The target is the AraC effector-binding domain-containing protein from Nocardioides.

Target sequence: MEHEITVVDLTEQPTAVVRDRAAPETISDVLGRSFGSVARAAAGQGRQITGPPFARYHTMDASGWELEAGFPVDAPVVADGPVEPSTLPACRAARLVHVGPYDTVGGKAWNEASAWLSEHGYAATEAPWESYLDEPDVERPRTVILMPFA

Starting minibinder sequence: SEDFDEYVKKLNDDKLEDFMVRALYSYALAYNRAKEDGDFDEAKEVLEELLEVIKIFKKHFKKRGMSELFEHNVKNVIRLFR

Co-folded model of the target and the binder:
């Protein structure tokens, strides 16, 4: 199924994250623990969560991905155990919404977005991220994908 | 590597496709960053690792009758390399 791809202009967004490694069979557990840790730390510091949880995929090797996972926040957190302040970049990005199982996001949405970028002559510029709009047990979860480009 | 081949072997079809597309995207970013930085040695190492990774994915997609899907996914992502 074809995704509708739009171009958005994003401003820099403070985030609170856990940095970790994950693999296809561990990603759900890694994200769940990370989101829980970040939410507790943000609440403990009086920070407001300003959007859905997200994961940003930085590098990949034989053992999986290096990622950061957490929430956008209204102001930077102070580092607290595994929870650290971070940011999502100010950038132009391709935005699309995928509806379906989380393990179909890459083959469907990332693939389609990659084709769109290349067809328009755009270069991938920064690590992309996904925002998870629904709780883990929803039958048809929505995932927003942001792919920065130039 | 032997560890990567065994890992890929265990993935179901959706996870295999998902993993490959995300991996190729990650290699494209690493390559583009290295070239932008003028780090030719790093860019070369990224490409060498990519070629090994692609051979492993291609083998497993072929074993599952998914060769057309492999070619489609690689085509779409490889064009992001600068």
């Amino acid at each position: 199924m074809e995704h509708e791809i739009t171009v958005v202009d994003l401003t820099e967004q403070p985030t609170a994250v856990v940095r970790d490694r994950a693999a296809p069979e561990t990603i759900s557990d890694v994200l769940g623990r990370s989101f829980g840790s970040v939410a507790r730390a943000a609440a403990g510091q009086g920070r407001q969560i300003t959007g859905p949880p997200f994961a940003r995929y930085h590098t990949m090797d034989a053992s999986g991905w290096e990622l950061e996972a957490g929430f956008p926040v209204d102001a930077p957190v102070v580092a607290d155990g595994p929870v650290e302040p971070s940011t999502l970049p100010a950038c132009r990005a391709a935005r699309l919404v995928h509806v379906g199982p989380y393990d179909t996001v890459g083959g469907k949405a990332w693939n389609e977005a990659s084709a769109w970028l290349s067809e328009h002559g755009y270069a991938a510029t920064e690590a992309p991220w996904e925002s998870y709009l629904d709780e883990p047990d929803v039958e048809r979860p929505r995932t927003v994908i942001l792919m920065p480009f130039a | 590597s032997e560890d990567f081949d065994e890992y890929v072997k265990k993935l179901n079809d959706d996870k295999l496709e998902d993993f490959m597309v995300r991996a190729l995207y990650s290699y494209a970013l690493a390559y583009n960053r290295a070239k932008e930085d003028g780090d030719f040695d790093e860019a070369k190492e990224v490409l060498e690792e990519l070629l090994e990774v692609i051979k492993i994915f291609k083998k497993h997609f072929k074993k599952r009758g998914m060769s057309e899907l492999f070619e489609h996914n690689v085509k779409n992502v490889i064009r992001l390399f600068r």

All structures and binding outcomes here are computational predictions, not measurements.

## Step 1: D14L and E49Q

Binder Asp14 in helix 2 sat near the like-charged target Asp103, while binder Glu49 in helix 3 grazed target Asp61. With D14L and E49Q, the predicted strength of binding shrank sharply, and the starting design remained the parent sequence. The variant could not be placed reliably on the target, so its contacts offered no explanation.

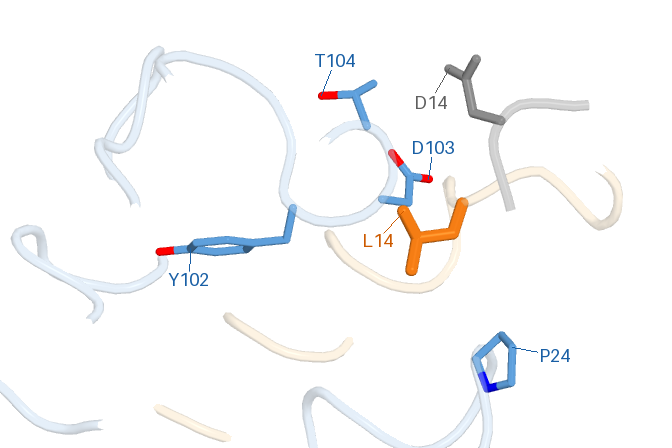
D14L laid onto the earlier design's pose near target Asp103 and Thr104, with the old side chain gray, the new one orange and target residues blue. Dashes in these pictures mark polar contacts in a single prediction; the description keeps to bonds found in a majority of the models.

## Step 2: V21M and R22L

In binder helix 2, Val21 rested against target Gly106, Trp110 and Asn111. Its neighbor Arg22 lay along target Trp65, Gly106 and Trp110 and formed a salt bridge with Glu130. The V21M/R22L mutant was predicted to be affinity-reducing and was dropped.

The pose shifted, Met21 kept only Asn111, and Leu22 lay among target Met60, Val105, Gly106 and Trp110. Losing the salt bridge probably hurt, though either swap could have contributed.

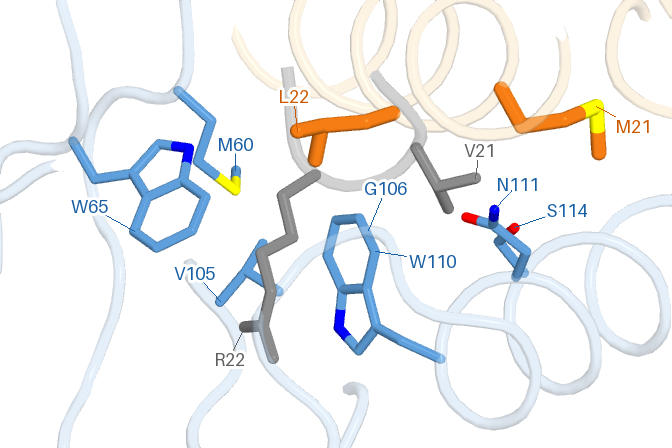
R22L and V21M with target Met60, Trp65, Trp110 and Asn111.

## Step 3: L80K

Binder Leu80 in helix 4 nestled against target Ser114 and Leu117. For L80K, binding was expected to be weaker than that of the parent sequence, so leucine stayed. The lysine only brushed target Tyr122, suggesting that a charged, flexible chain was a poor substitute for nonpolar packing on this target helix.

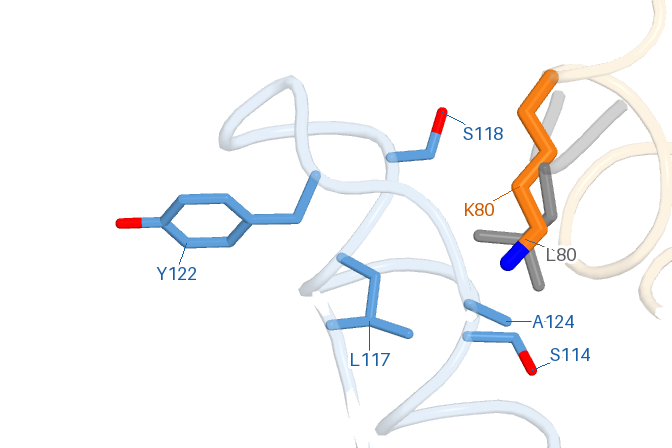
L80K with target Ser114, Leu117 and Tyr122.

## Step 4: R22K

R22K replaced the binder arginine that reached past target Trp65 and Trp110 to Glu130. In the prediction, the binder appeared to hold the target more tightly, and this became the parent sequence. Lys22 kept the salt bridge and the packing while adding target Tyr57. Its slimmer charged tip may have fitted better among the aromatic rings.

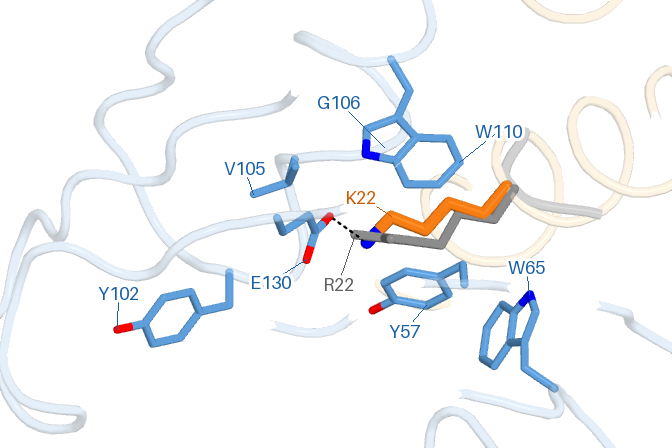
R22K with target Tyr57, Trp65, Trp110 and Glu130.

## Step 5: A23K and V77I

Binder Ala23 in helix 2 touched target Met60, and binder Val77 in helix 4 touched target Ser114. Given A23K and V77I, computed binding stayed about level, and neither swap was kept. Lys23 added a hydrogen bond to the backbone of target Asp61, while Ile77 hardly reached Ser114. Gains and losses may have cancelled.

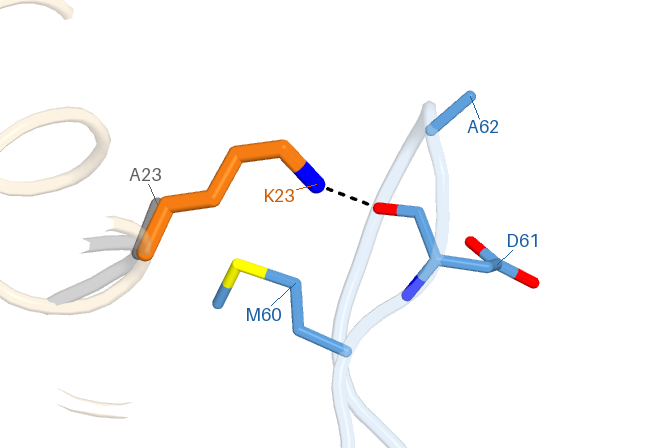
A23K with target Met60, Asp61 and Ala62.

## Step 6: N76W

Binder Asn76 in helix 4 hydrogen-bonded to target Asn111 and lay against Ala115. For N76W, the modelled strength of binding fell, and the swap was discarded. The tryptophan reached target Ala115 and Glu119 but gave up Asn111, so the added bulk apparently did not repay the lost polar pairing.

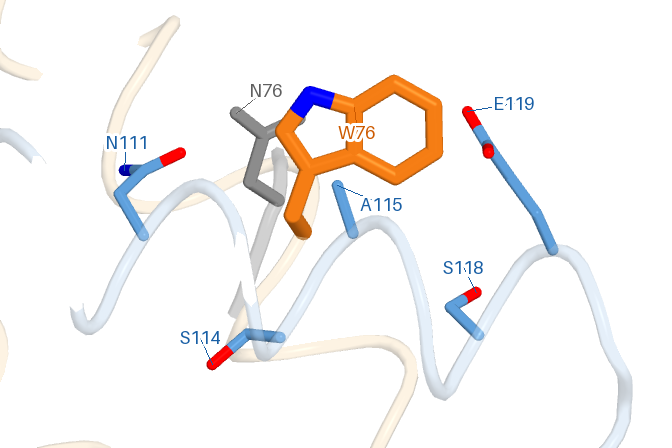
N76W with target Asn111, Ala115 and Glu119.

## Step 7: F19A

Binder Phe19 in helix 2 covered a nonpolar patch formed by target Pro24, Met60 and Trp65. The prediction classed F19A as affinity-reducing, leaving the parent sequence unchanged. Alanine only skimmed those residues, presumably because a methyl group could not fill the space left by the ring.

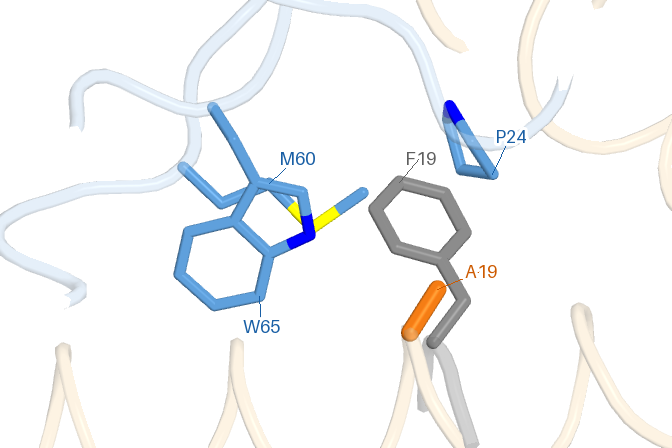
F19A with target Pro24, Met60 and Trp65.

## Step 8: Y7G and R79G

Binder Tyr7 in helix 1 leaned on target Pro24 and Glu25, hydrogen-bonding to the latter's backbone. Binder Arg79 in helix 4 met target Ser118. With Y7G and R79G, expected binding was stronger than that of the parent sequence, and both swaps were carried forward.

The glycines made almost no contact. Elsewhere, binder Asp14 gained target Thr104, and binder Asn76 and Arg82 gained hydrogen bonds to the target backbone at Ala115 and Tyr122, respectively. Removing bulk may have let the binder settle, but neither swap can be credited alone.

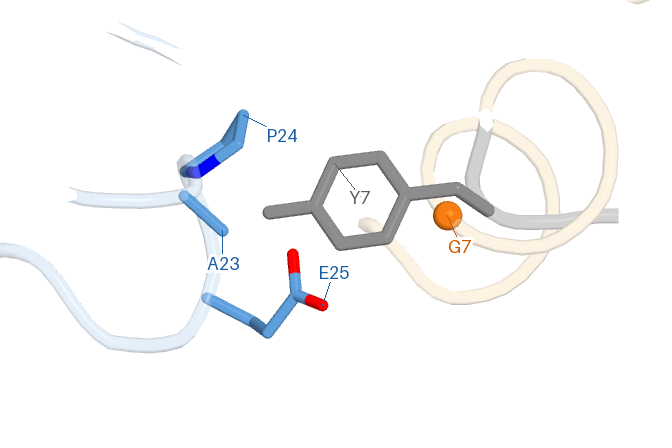
Y7G with target Ala23, Pro24 and Glu25.

## Step 9: D18N

Binder Asp18 in helix 2 touched target Asp103 and Gly106, with a hydrogen bond to the glycine's backbone. With D18N, the modelled binder appeared to bind about as tightly, and aspartate was retained. Asparagine made the same contacts, suggesting that hydrogen bonding mattered more here than charge.

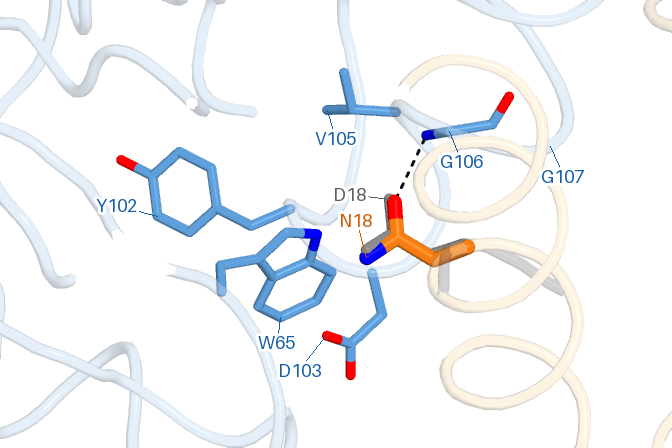
D18N with target Asp103 and Gly106.

## Step 10: K22Q and R82M

Binder Lys22 paired with target Glu130, and the binder's C-terminal Arg82 hydrogen-bonded to the backbone of target Tyr122. Given K22Q and R82M, predicted binding dropped steeply, and the pair was rejected.

Gln22 still touched target Trp65 and Trp110 but had no salt bridge, while Met82 traded the hydrogen bond for contact with target Ala123. The lost charge at position 22 was a likely cause, although this step did not isolate it.

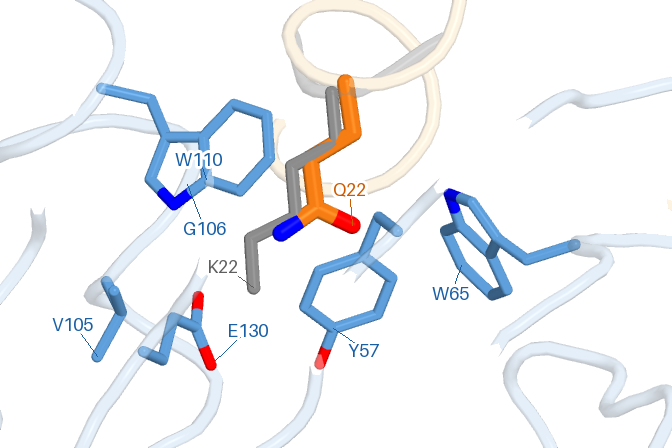
K22Q with target Trp65, Trp110 and Glu130.

## Step 11: S26G

Binder Ser26 in helix 2 touched target Trp65 and hydrogen-bonded to the backbone of Met60. For S26G, the computed strength of binding grew, and the swap joined the parent sequence.

Gly26 scarcely met Met60, but binder Lys22 now reached it, and binder Leu11 and Phe19 gained target Glu25 and Ala62, respectively. Other contacts were lost, including that of Phe19 with Met60. Room to repack may have outweighed both the hydrogen bond and glycine's usual cost in a helix.

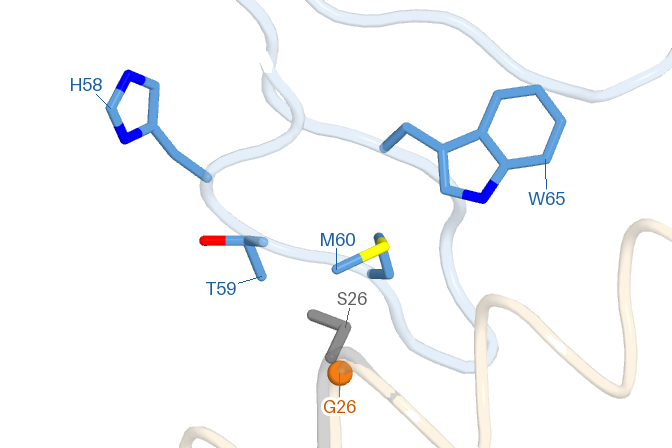
S26G with target His58, Met60 and Trp65.

## Step 12: K22F

Binder Lys22 now ran past target Tyr57, Met60, Trp65 and Trp110 to its partner Glu130. The K22F mutant was predicted to be strongly affinity-reducing, so lysine stayed. Phenylalanine kept Met60 and the tryptophans but lost Tyr57 and the salt bridge. This single swap suggested that the site needed a positive charge despite its aromatic walls.

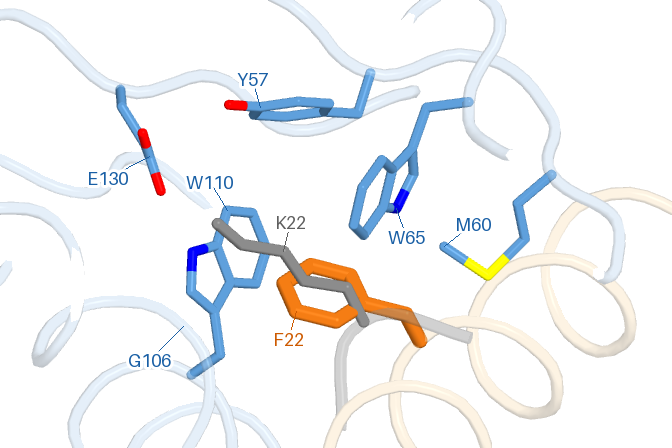
K22F with target Tyr57, Trp65, Trp110 and Glu130.

## Step 13: L29N

Binder Leu29 in helix 2 lay across the target loop at Ala124, Thr125 and Glu126. For L29N, binding was expected to be far weaker than that of the parent sequence, which was retained. Asparagine left that loop and hydrogen-bonded to the backbone of target His58. The small polar group probably could not replace leucine's broad nonpolar surface.

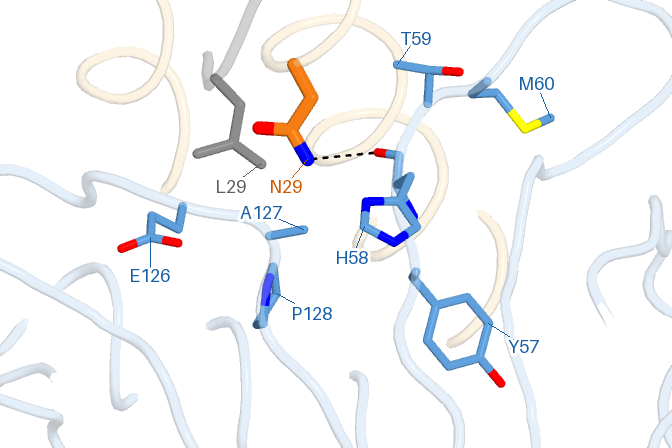
L29N with target His58, Glu126 and Pro128.

## Step 14: R82Q

Binder Arg82 hydrogen-bonded to the target backbone at Gly121 and Tyr122. With R82Q, the binder was predicted to hold on about as tightly, and the swap was not adopted. Glutamine kept the bond to Tyr122 and touched target Ala123, so the side-chain charge seemed dispensable.

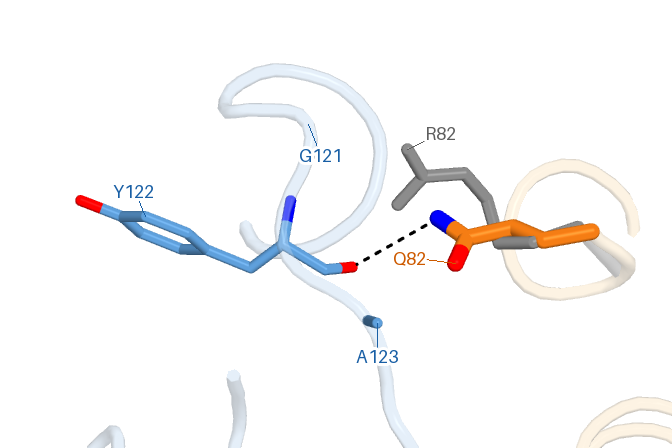
R82Q with target Gly121, Tyr122 and Ala123.

## Step 15: G26P and L80F

Binder Gly26 lightly touched target Met60, while binder Leu80 sat against target Ser114 and Leu117. For G26P with L80F, the predicted strength of binding shrank greatly, and both were discarded. No dependable pose emerged to explain why. Proline may have disrupted helix 2, or phenylalanine may have crowded the target helix.

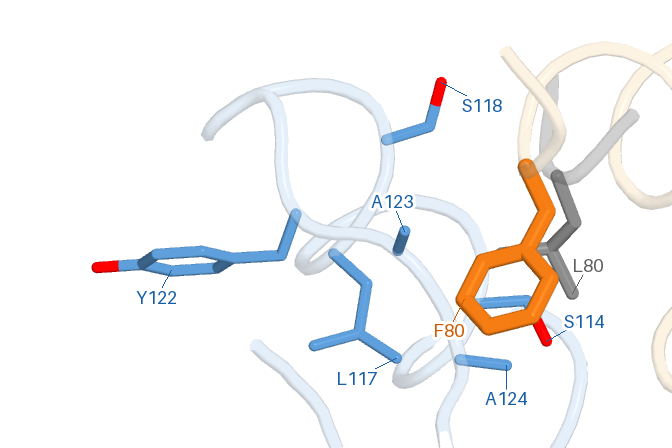
L80F with target Ser114, Leu117 and Tyr122.

## Step 16: F19M and G79A

Binder Phe19 contacted target Pro24, Ala62 and Trp65, whereas binder Gly79 just grazed target Ser118. The F19M/G79A mutant came out as affinity-reducing in the prediction and was set aside. Ala79 remained marginal, and Met19 kept only Pro24. As with F19A, losing the ring was the likely problem, though G79A was not tested separately.

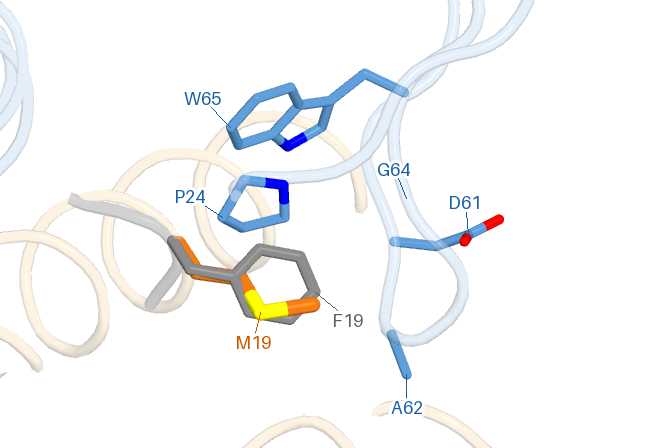
F19M with target Pro24, Ala62 and Trp65.

## Step 17: L29V and R33H

Binder Leu29 spanned target Ala124 to Glu126, and Arg33, a turn further along helix 2, touched target Thr125 and hydrogen-bonded to its backbone. With L29V and R33H, expected binding was weaker than that of the parent sequence, so neither was kept. Histidine preserved arginine's contacts, while valine lost Thr125. That pointed tentatively to valine's shorter reach.

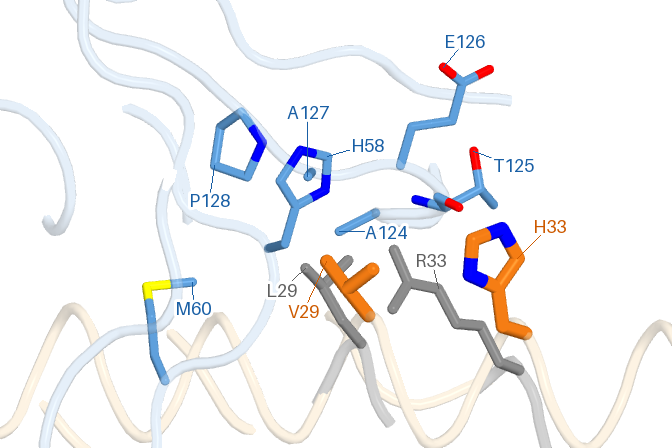
L29V and R33H with target Ala124, Thr125 and Glu126.

## Step 18: E36A

Binder Glu36 in helix 2 made only glancing contact with target Thr125. With E36A, the modelled binder appeared to bind about as tightly, and the parent sequence stood. Alanine had no persistent target contact, consistent with a position that contributed little.

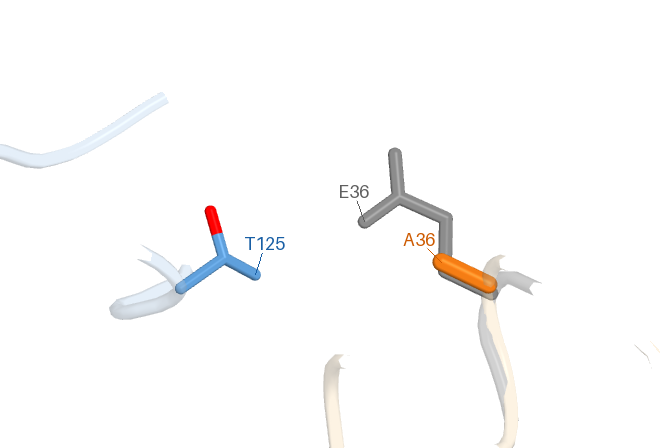
E36A with target Thr125.

## The resulting design

The best design carried Y7G, R22K, S26G and R79G. It had a confidently modelled interface and was predicted to bind far better than the starting design.

Final sequence: SEDFDEGVKKLNDDKLEDFMVKALYGYALAYNRAKEDGDFDEAKEVLEELLEVIKIFKKHFKKRGMSELFEHNVKNVIGLFR

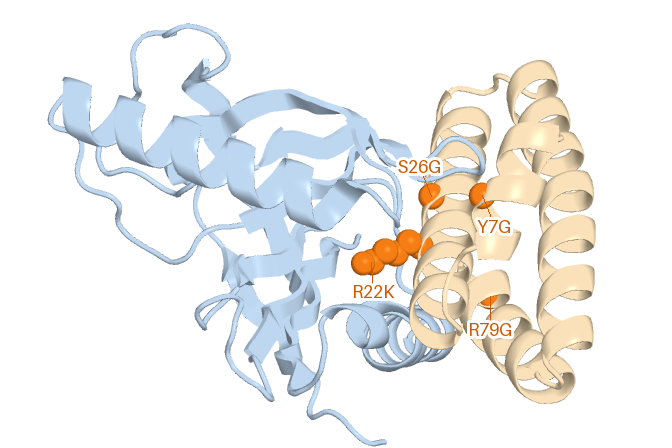
The whole final complex, with the target pale blue, the binder pale orange and the side chains that differ from the start as orange spheres.

## What this target wants

The predictions favored an interface built on binder helix 2. Position 22 did best with a slender, positively charged side chain that could pass target Trp65 and Trp110 and pair with Glu130. Lysine beat arginine, and every variant with a neutral residue there fared worse. On either side, the predictions favored an aromatic ring at binder position 19, against target Pro24 and Trp65, and a leucine-sized nonpolar group at 29, against the target loop from Ala124 to Glu126. Binder Tyr25 also lay against target Trp110, Pro128 and Met147, but was never varied.

On binder helix 4, they favored Asn76 as a hydrogen-bonding partner for target Asn111 and Leu80 as a nonpolar partner for target Leu117. Glycine was preferred at binder position 26, and at 7 and 79 as a pair, while charge seemed to matter little at 18, 36 and 82.

The predictions argued against removing the charge at 22, giving up the ring at 19, placing a shorter or polar residue at 29, or putting tryptophan at 76 or lysine at 80. The pairs D14L/E49Q and G26P/L80F were also strongly disfavored, although the responsible swap in each remained unknown.